Client: The target is the type IV pilus assembly protein PilZ from Ferrimonas balearica.

Target sequence: MSHDIEVEQDNRREHARLSLRRDPEQPLVLACDGIPARLVKPHWLRDKVLGIGSLKDVSVGGCGLISAAPLAMDSVLQLEVGELSMPCKVVRKSPVQGALHFYGLRWQAMEQDQLLALYSAISRLKSKRDGR

Starting minibinder: MKKKLKKLKKMLKKTKNPKISSKELAKVFVEYLEIYYEEMQKGYLSEEMRELFRALNRAFKRKLGF

Predicted starting complex, target first:
């Protein structure tokens, strides 16, 4: 019985995610072990900062982060990581603790060069976080 | 600069309190992330921020029963 459920969950994880946590076996709720990212709503005059989050994983399809920003399902925003800004859509929202939620974000127009730049930027940010 | 250091020391004190509430811990985490983002953009992560990171990680583990 449990084997069938696990197989279906494995199939849903076809696109591997890069964990940005210091210890991938620690619970996701360890909010402080990720990479900081800003959540921004684009505007013709001046972009509006919606909040900041701790980026927990990144994949070709999107990313996961924990934030206190009150994001609505299906809303579109920019995720700023380092010098990069990526359009994304909120596709999952789960409570974590207090005002903190986990958000699943789907990239809206990720090209291969942007993805490579993102992975490179994340690697550099992890090194700065870890003192290397 | 000196205001930021005082703020970091105050945040660290709150985080090390084992009786910190979940609401207060989440507030300290948000403040931490704002400073973290600024320091990473400047290319420097201060010793105070590294200490706060470790204390926050421990505080979250404590609140969640690990």

Consultant: All structures and binding changes here come from computed predictions of each mutant's interface, not from measurements.

Client: Binder Val30 grazes target Ile52 and Ala68, and binder Phe66 rests on target Pro27 and Val29. What would you expect V30L/F66M to do to binding?

Consultant: Probably weaken it greatly, so the starting design stays. No reliable bound structure emerges, and neither replacement can be singled out.

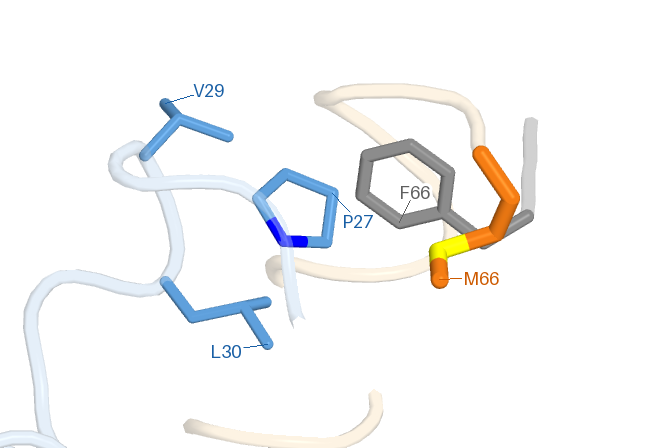
F66M near target Pro27 and Val29, with the old side chain gray, the new one orange and target residues blue. In every panel, a dashed line is a polar contact in that particular model; the description keeps to bonds found in a majority of the models.

Client: Binder Asn57, in helix 3, touches target Cys32, and Phe66 has those same contacts. N57Y/F66Q would impair recognition. True?

Consultant: Not true; predicted recognition improves greatly, and both replacements are kept. Tyr57 reaches target Leu30 as well as Cys32, while Gln66 has no stable partner. The larger ring may bury more surface, though the replacements are not separated.

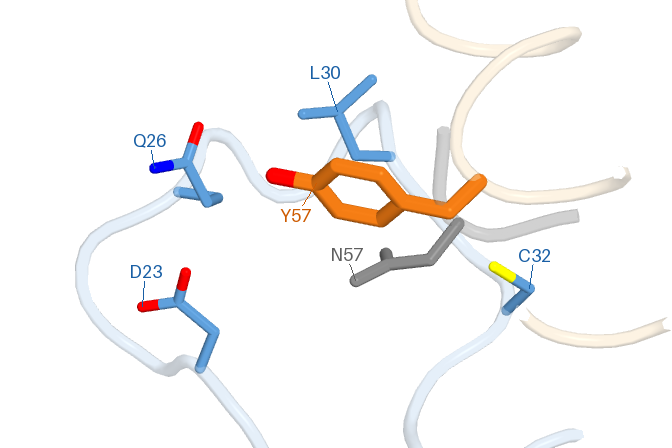
N57Y beside target Leu30 and Cys32.

Client: Binder Ser22 now brushes target Gln97 and Gly98, and binder Arg54 has no lasting contact. Does S22D/R54I hold the target more firmly than the best design so far?

Consultant: No, far less firmly in the prediction, so it is dropped. With no dependable placement, there are no new contacts to explain why.

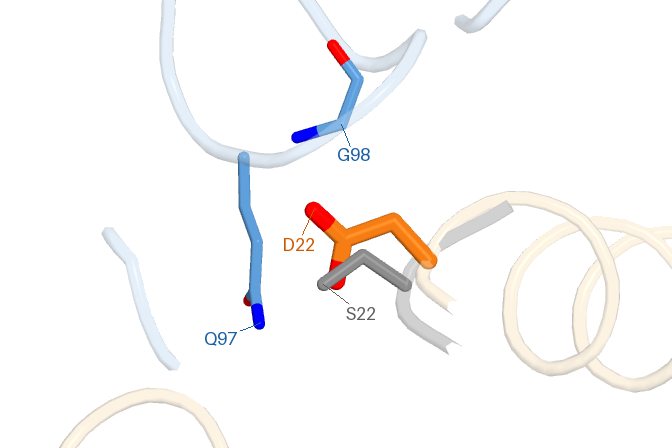
S22D near target Gln97 and Gly98.

Client: In binder helix 2, Tyr32 skims target Cys32, and Tyr37 lies against target Pro36, Ala37, Arg38 and Ile52. Y32S/Y37F: good idea or bad?

Consultant: Good idea; predicted affinity rises, and both carry forward. Phe37 keeps the same partners, while Ser32 has none. The binder shifts, bringing its Phe29 onto target Ile66 and giving its Met40 a backbone hydrogen bond to target Lys128. Less bulk at position 32 may allow that reseating.

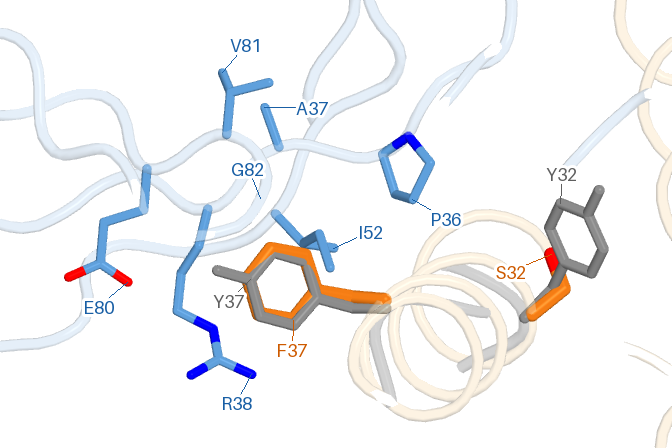
Y32S/Y37F with target Pro36, Ala37, Arg38 and Ile52.

Client: Binder Leu25 grazes target Gln97, Leu45 meets target Lys128, Arg54 hydrogen-bonds to the backbone of target Arg129, and Leu64 covers target Val96, Gln97 and Leu100. Does L25F/L45S/R54E/L64V reduce affinity?

Consultant: Yes, predicted affinity falls sharply, with no convincing complex, and none is kept. Serine and valine may be too short to fill in for the leucines, and glutamate cannot donate arginine's hydrogen bond.

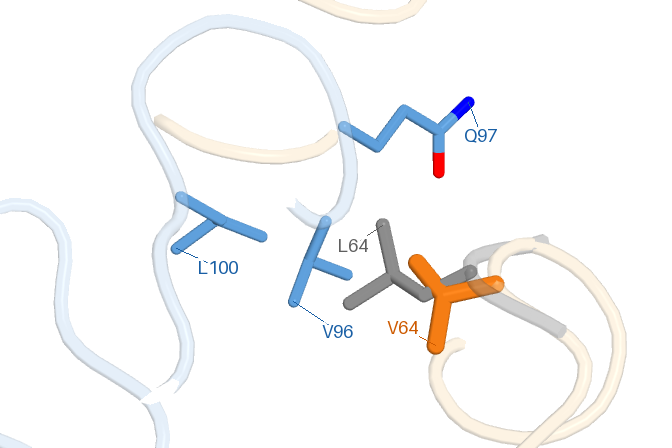
L64V beside target Val96, Gln97 and Leu100.

Client: Binder Leu33, midway along helix 2, nestles against target Pro36, Ile52, Gly53 and Ser54, and Leu64 still covers its patch. What should L33R/L64M do to binding?

Consultant: Probably weaken it severely, so both leucines stay. The binder finds no trustworthy position. Burying a charge at the largely nonpolar site of Leu33 is a plausible cause.

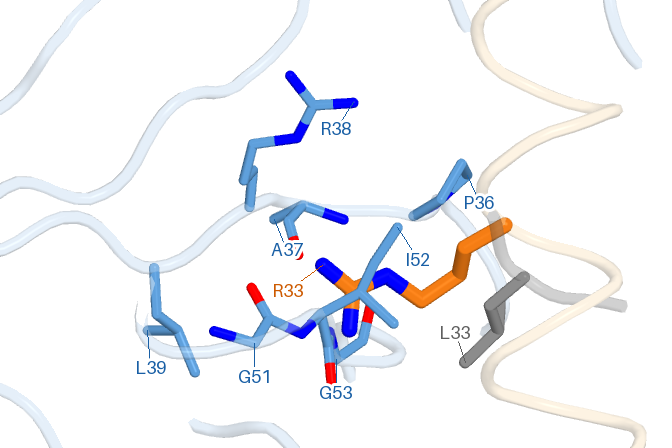
L33R near target Pro36, Ile52 and Gly53.

Client: Binder Phe37 retains its partners, while Tyr57 now hydrogen-bonds to target Asp33 and leans on it and Gly34. F37Y/Y57N would impair recognition. True?

Consultant: True, predicted recognition suffers badly, and the mutant is discarded. Tyr37 keeps the ring's contacts, but Asn57 bonds to the backbone of target Cys32 instead. The binder shifts, and its Phe29 leaves target Ser54 and Ile66. That suggests losing the ring at 57 is the costlier change.

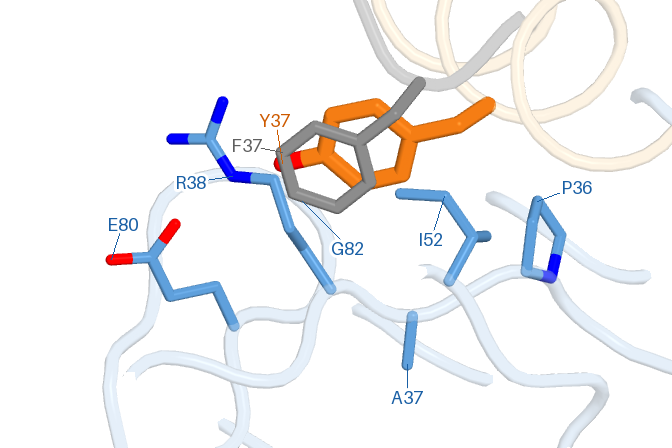
F37Y with target Pro36, Ala37, Arg38 and Ile52.

Client: Binder Glu34 touches target Ile52, and Tyr57 sits on target Asp33 and Gly34. Is the target held more firmly with E34R/Y57I?

Consultant: No, the expected hold is much looser, with no clear docking, so neither is adopted. Isoleucine lacks tyrosine's reach and hydroxyl, though the charge reversal at 34 could also matter.

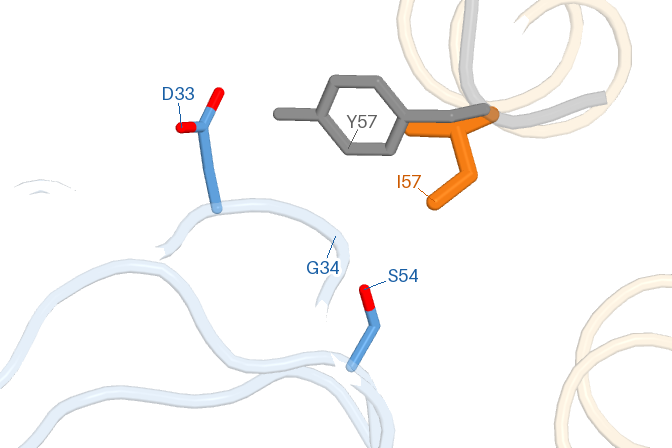
Y57I near target Asp33 and Gly34.

Client: Binder Ala26 contacts target Leu100, Gln41 bonds to the backbone of target Gly82, Leu45 meets target Lys128, and Lys61 brushes target Asp33. A26Y/Q41N/L45H/K61A: good or bad for binding?

Consultant: Bad; modelled binding drops steeply, and the set is rejected. No credible arrangement appears. Tyrosine may crowd a space that suits alanine, and the shorter asparagine may miss glutamine's bond.

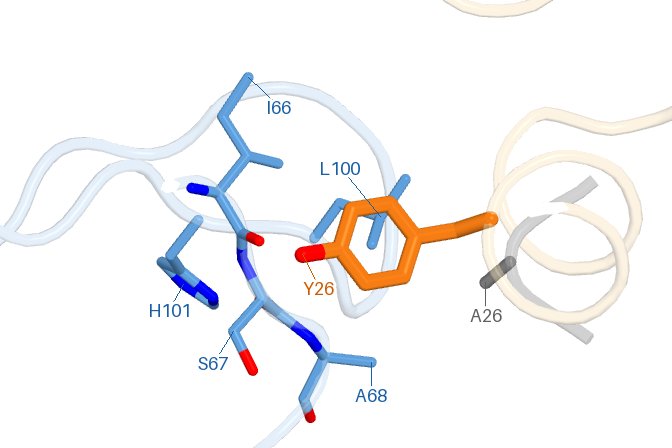
A26Y near target Ile66, Ala68 and Leu100.

Client: Binder Leu25 only just reaches target Gln97, and Leu45, in a loop, rests on target Lys128. Does L25F/L45R reduce affinity?

Consultant: No, computed affinity seems steady, and the best design so far stands. Phe25 gains target Leu100, but Arg45 has no regular partner, and binder Met40 and Lys42 lose their backbone bonds to target Lys128. Gains and losses may cancel.

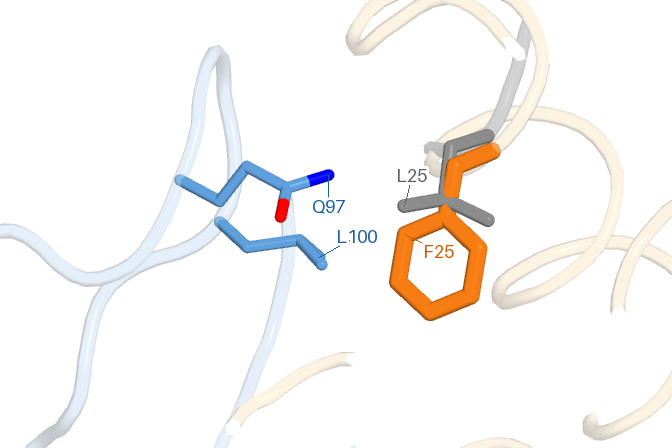
L25F beside target Gln97 and Leu100.

Client: Binder Ala26 faces target Leu100, and Leu33 fills the site around target Pro36 and Ile52. What do you expect from A26L/L33N?

Consultant: Probably much weaker binding, so it is set aside. The binder's placement is uncertain. Asparagine puts a polar amide where leucine buried hydrocarbon, and extra bulk at 26 might push helix 2 away.

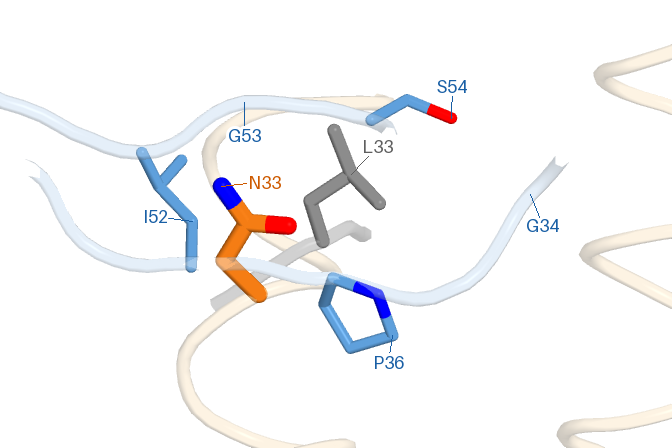
L33N near target Pro36, Ile52, Gly53 and Ser54.

Client: Binder Met40 lies against target Leu125 and Lys128, while binder Leu33, Arg54 and Leu64 sit as described. L33Q/M40Y/R54Q/L64M would impair recognition. True?

Consultant: True, heavily so in the prediction, and nothing carries forward. The binder docks differently: Gln33 merely skims the region around target Ile52, Tyr40 moves to target Arg38, Gln54 bonds to the backbone of target Asp33, and Met64 grazes target Val96. Losing nonpolar anchors probably undoes the earlier fit.

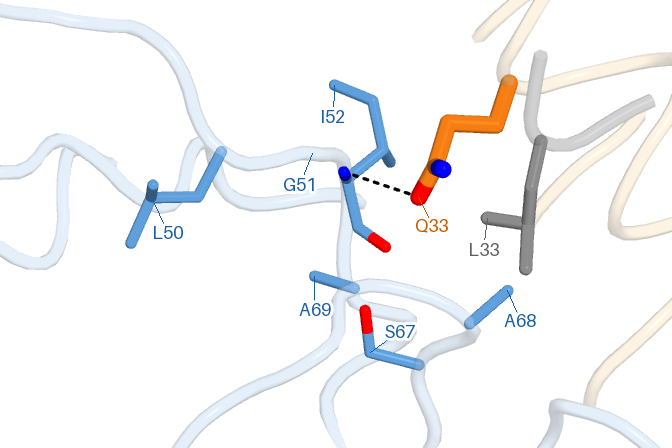
L33Q with target Gly51, Ile52, Ser67 and Ala68.

Client: Binder Ser22 brushes target Gln97 and Gly98, binder Tyr36 and Phe37 share target Pro36, and binder Gly43 skims target Lys128. Does S22D/Y36Q/F37Y/G43P bind more firmly than the best design so far?

Consultant: Yes, more firmly by prediction, and all four are retained. Asp22 hydrogen-bonds to target Gln97 and settles against Gly98. Binder Gln36 only grazes target Pro36, while binder Tyr37 and Pro43 keep their predecessors' contacts. The new bond and a stiffer loop may help, but S22D and F37Y also appear in losing mutants, so context seems to matter.

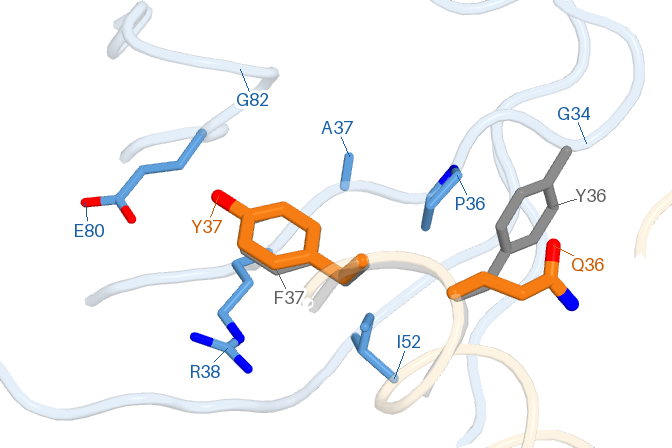
Y36Q/F37Y with target Pro36, Arg38 and Ile52.

Client: Binder Asp22 and Tyr37 sit as just described, Glu39 lightly touches target Lys128, and Leu64 covers target Val96, Gln97 and Leu100. D22E/Y37F/E39I/L64K: good idea or bad?

Consultant: Bad idea; predicted binding drops a long way, so it is not kept. Phe37 retains its partners and adds target Glu80, but Glu22 loses the hydrogen bond, Ile39 has no stable contact, and Lys64 scarcely reaches target Val96. Glutamate may be too long, and lysine too polar for that patch.

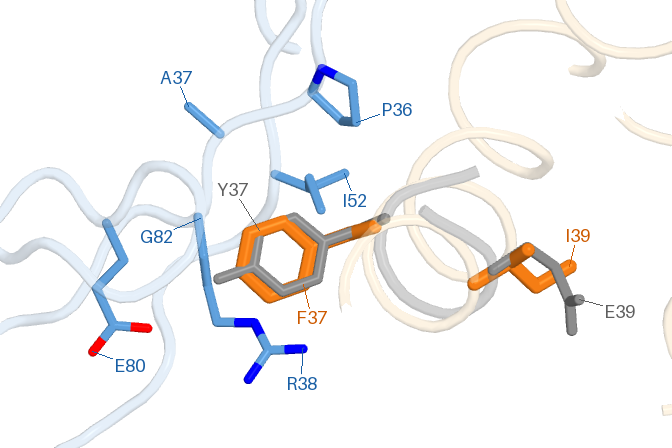
Y37F/E39I with target Pro36, Arg38, Ile52 and Glu80.

Client: Binder Phe29 presses on target Ser54, Ile66 and Leu100, Tyr37 on the patch around target Pro36, and Arg50 on target Arg129 and Gly131. Binder Lys63 grazes target Gln97. Does F29L/Y37N/R50E/K63L reduce affinity?

Consultant: Yes, modelled affinity plunges, with no well-defined complex, and the mutant is dropped. Removing two interface rings probably sacrifices considerable buried surface, and the charge reversal may add to the cost.

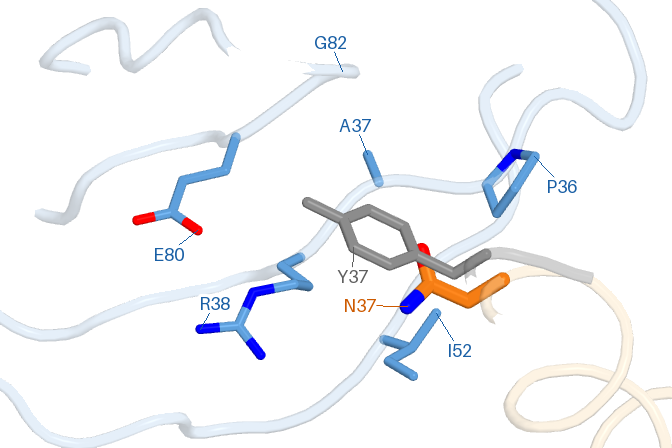
Y37N near target Pro36, Ala37, Arg38 and Ile52.

Client: Binder Lys23 has no persistent contact, and Lys63 only brushes target Gln97. What would K23E/K63A do to binding, if anything?

Consultant: Probably weaken it greatly, so both lysines stay. Neither new residue engages the target; the binder shifts, and its Arg50 loses target Gly131. These small contact changes do not explain so large a drop.

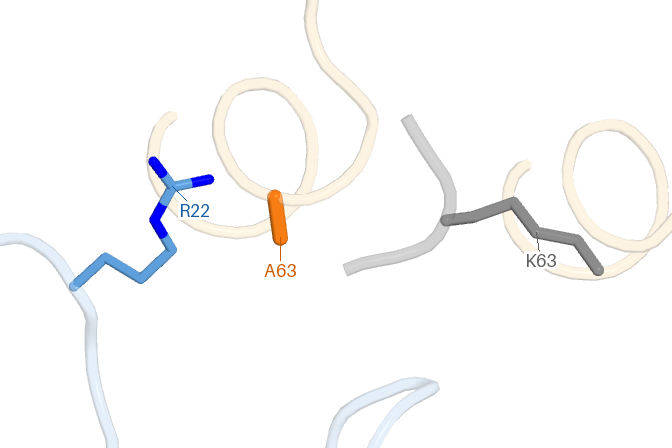
K63A with target Arg22.

Client: Which design is best overall?

Consultant: The one carrying S22D/Y32S/Y36Q/G43P/N57Y/F66Q, with position 37 back to tyrosine. Its interface is confidently modelled, and its predicted binding is far better than the starting design's.

Final sequence: MKKKLKKLKKMLKKTKNPKISDKELAKVFVESLEIQYEEMQKPYLSEEMRELFRALYRAFKRKLGQ

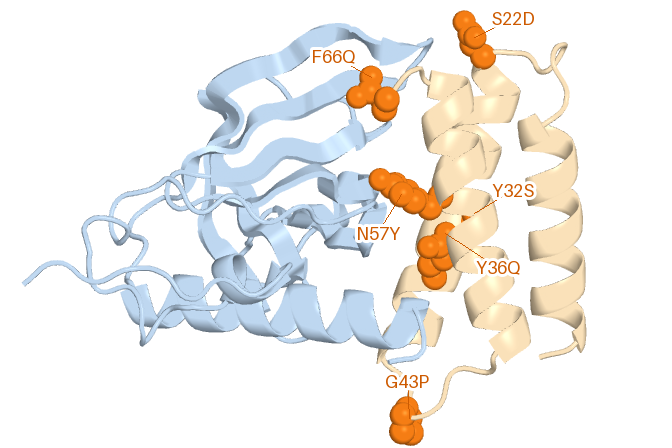
The final complex, with the target pale blue, the binder pale orange and side chains that differ from the start as orange spheres.

Client: What does this target want from a binder?

Consultant: The predictions favor a largely nonpolar face on binder helix 2: small Ala26 against target Leu100, aromatic Phe29 against target Ile66 and Leu100, and Leu33 plus a ring at 37, tyrosine or phenylalanine, over target Pro36 and Ile52. On helix 3, they favor Tyr57 beside target Asp33 and Gly34, and Leu64 on target Val96 and Leu100.

Hydrogen bonds surround that core: binder Asp22 to target Gln97, binder Gln66 to target Lys56, the backbones of binder Met40 and Lys42 to target Lys128, and binder Arg54 to the backbone of target Arg129.

In the binder, they disfavor polar or charged residues at 33, bulk at 26, losing the rings at 29, 37 or 57, and replacing Arg54 or Leu64. Every mutant combines replacements, so each of these preferences remains an inference.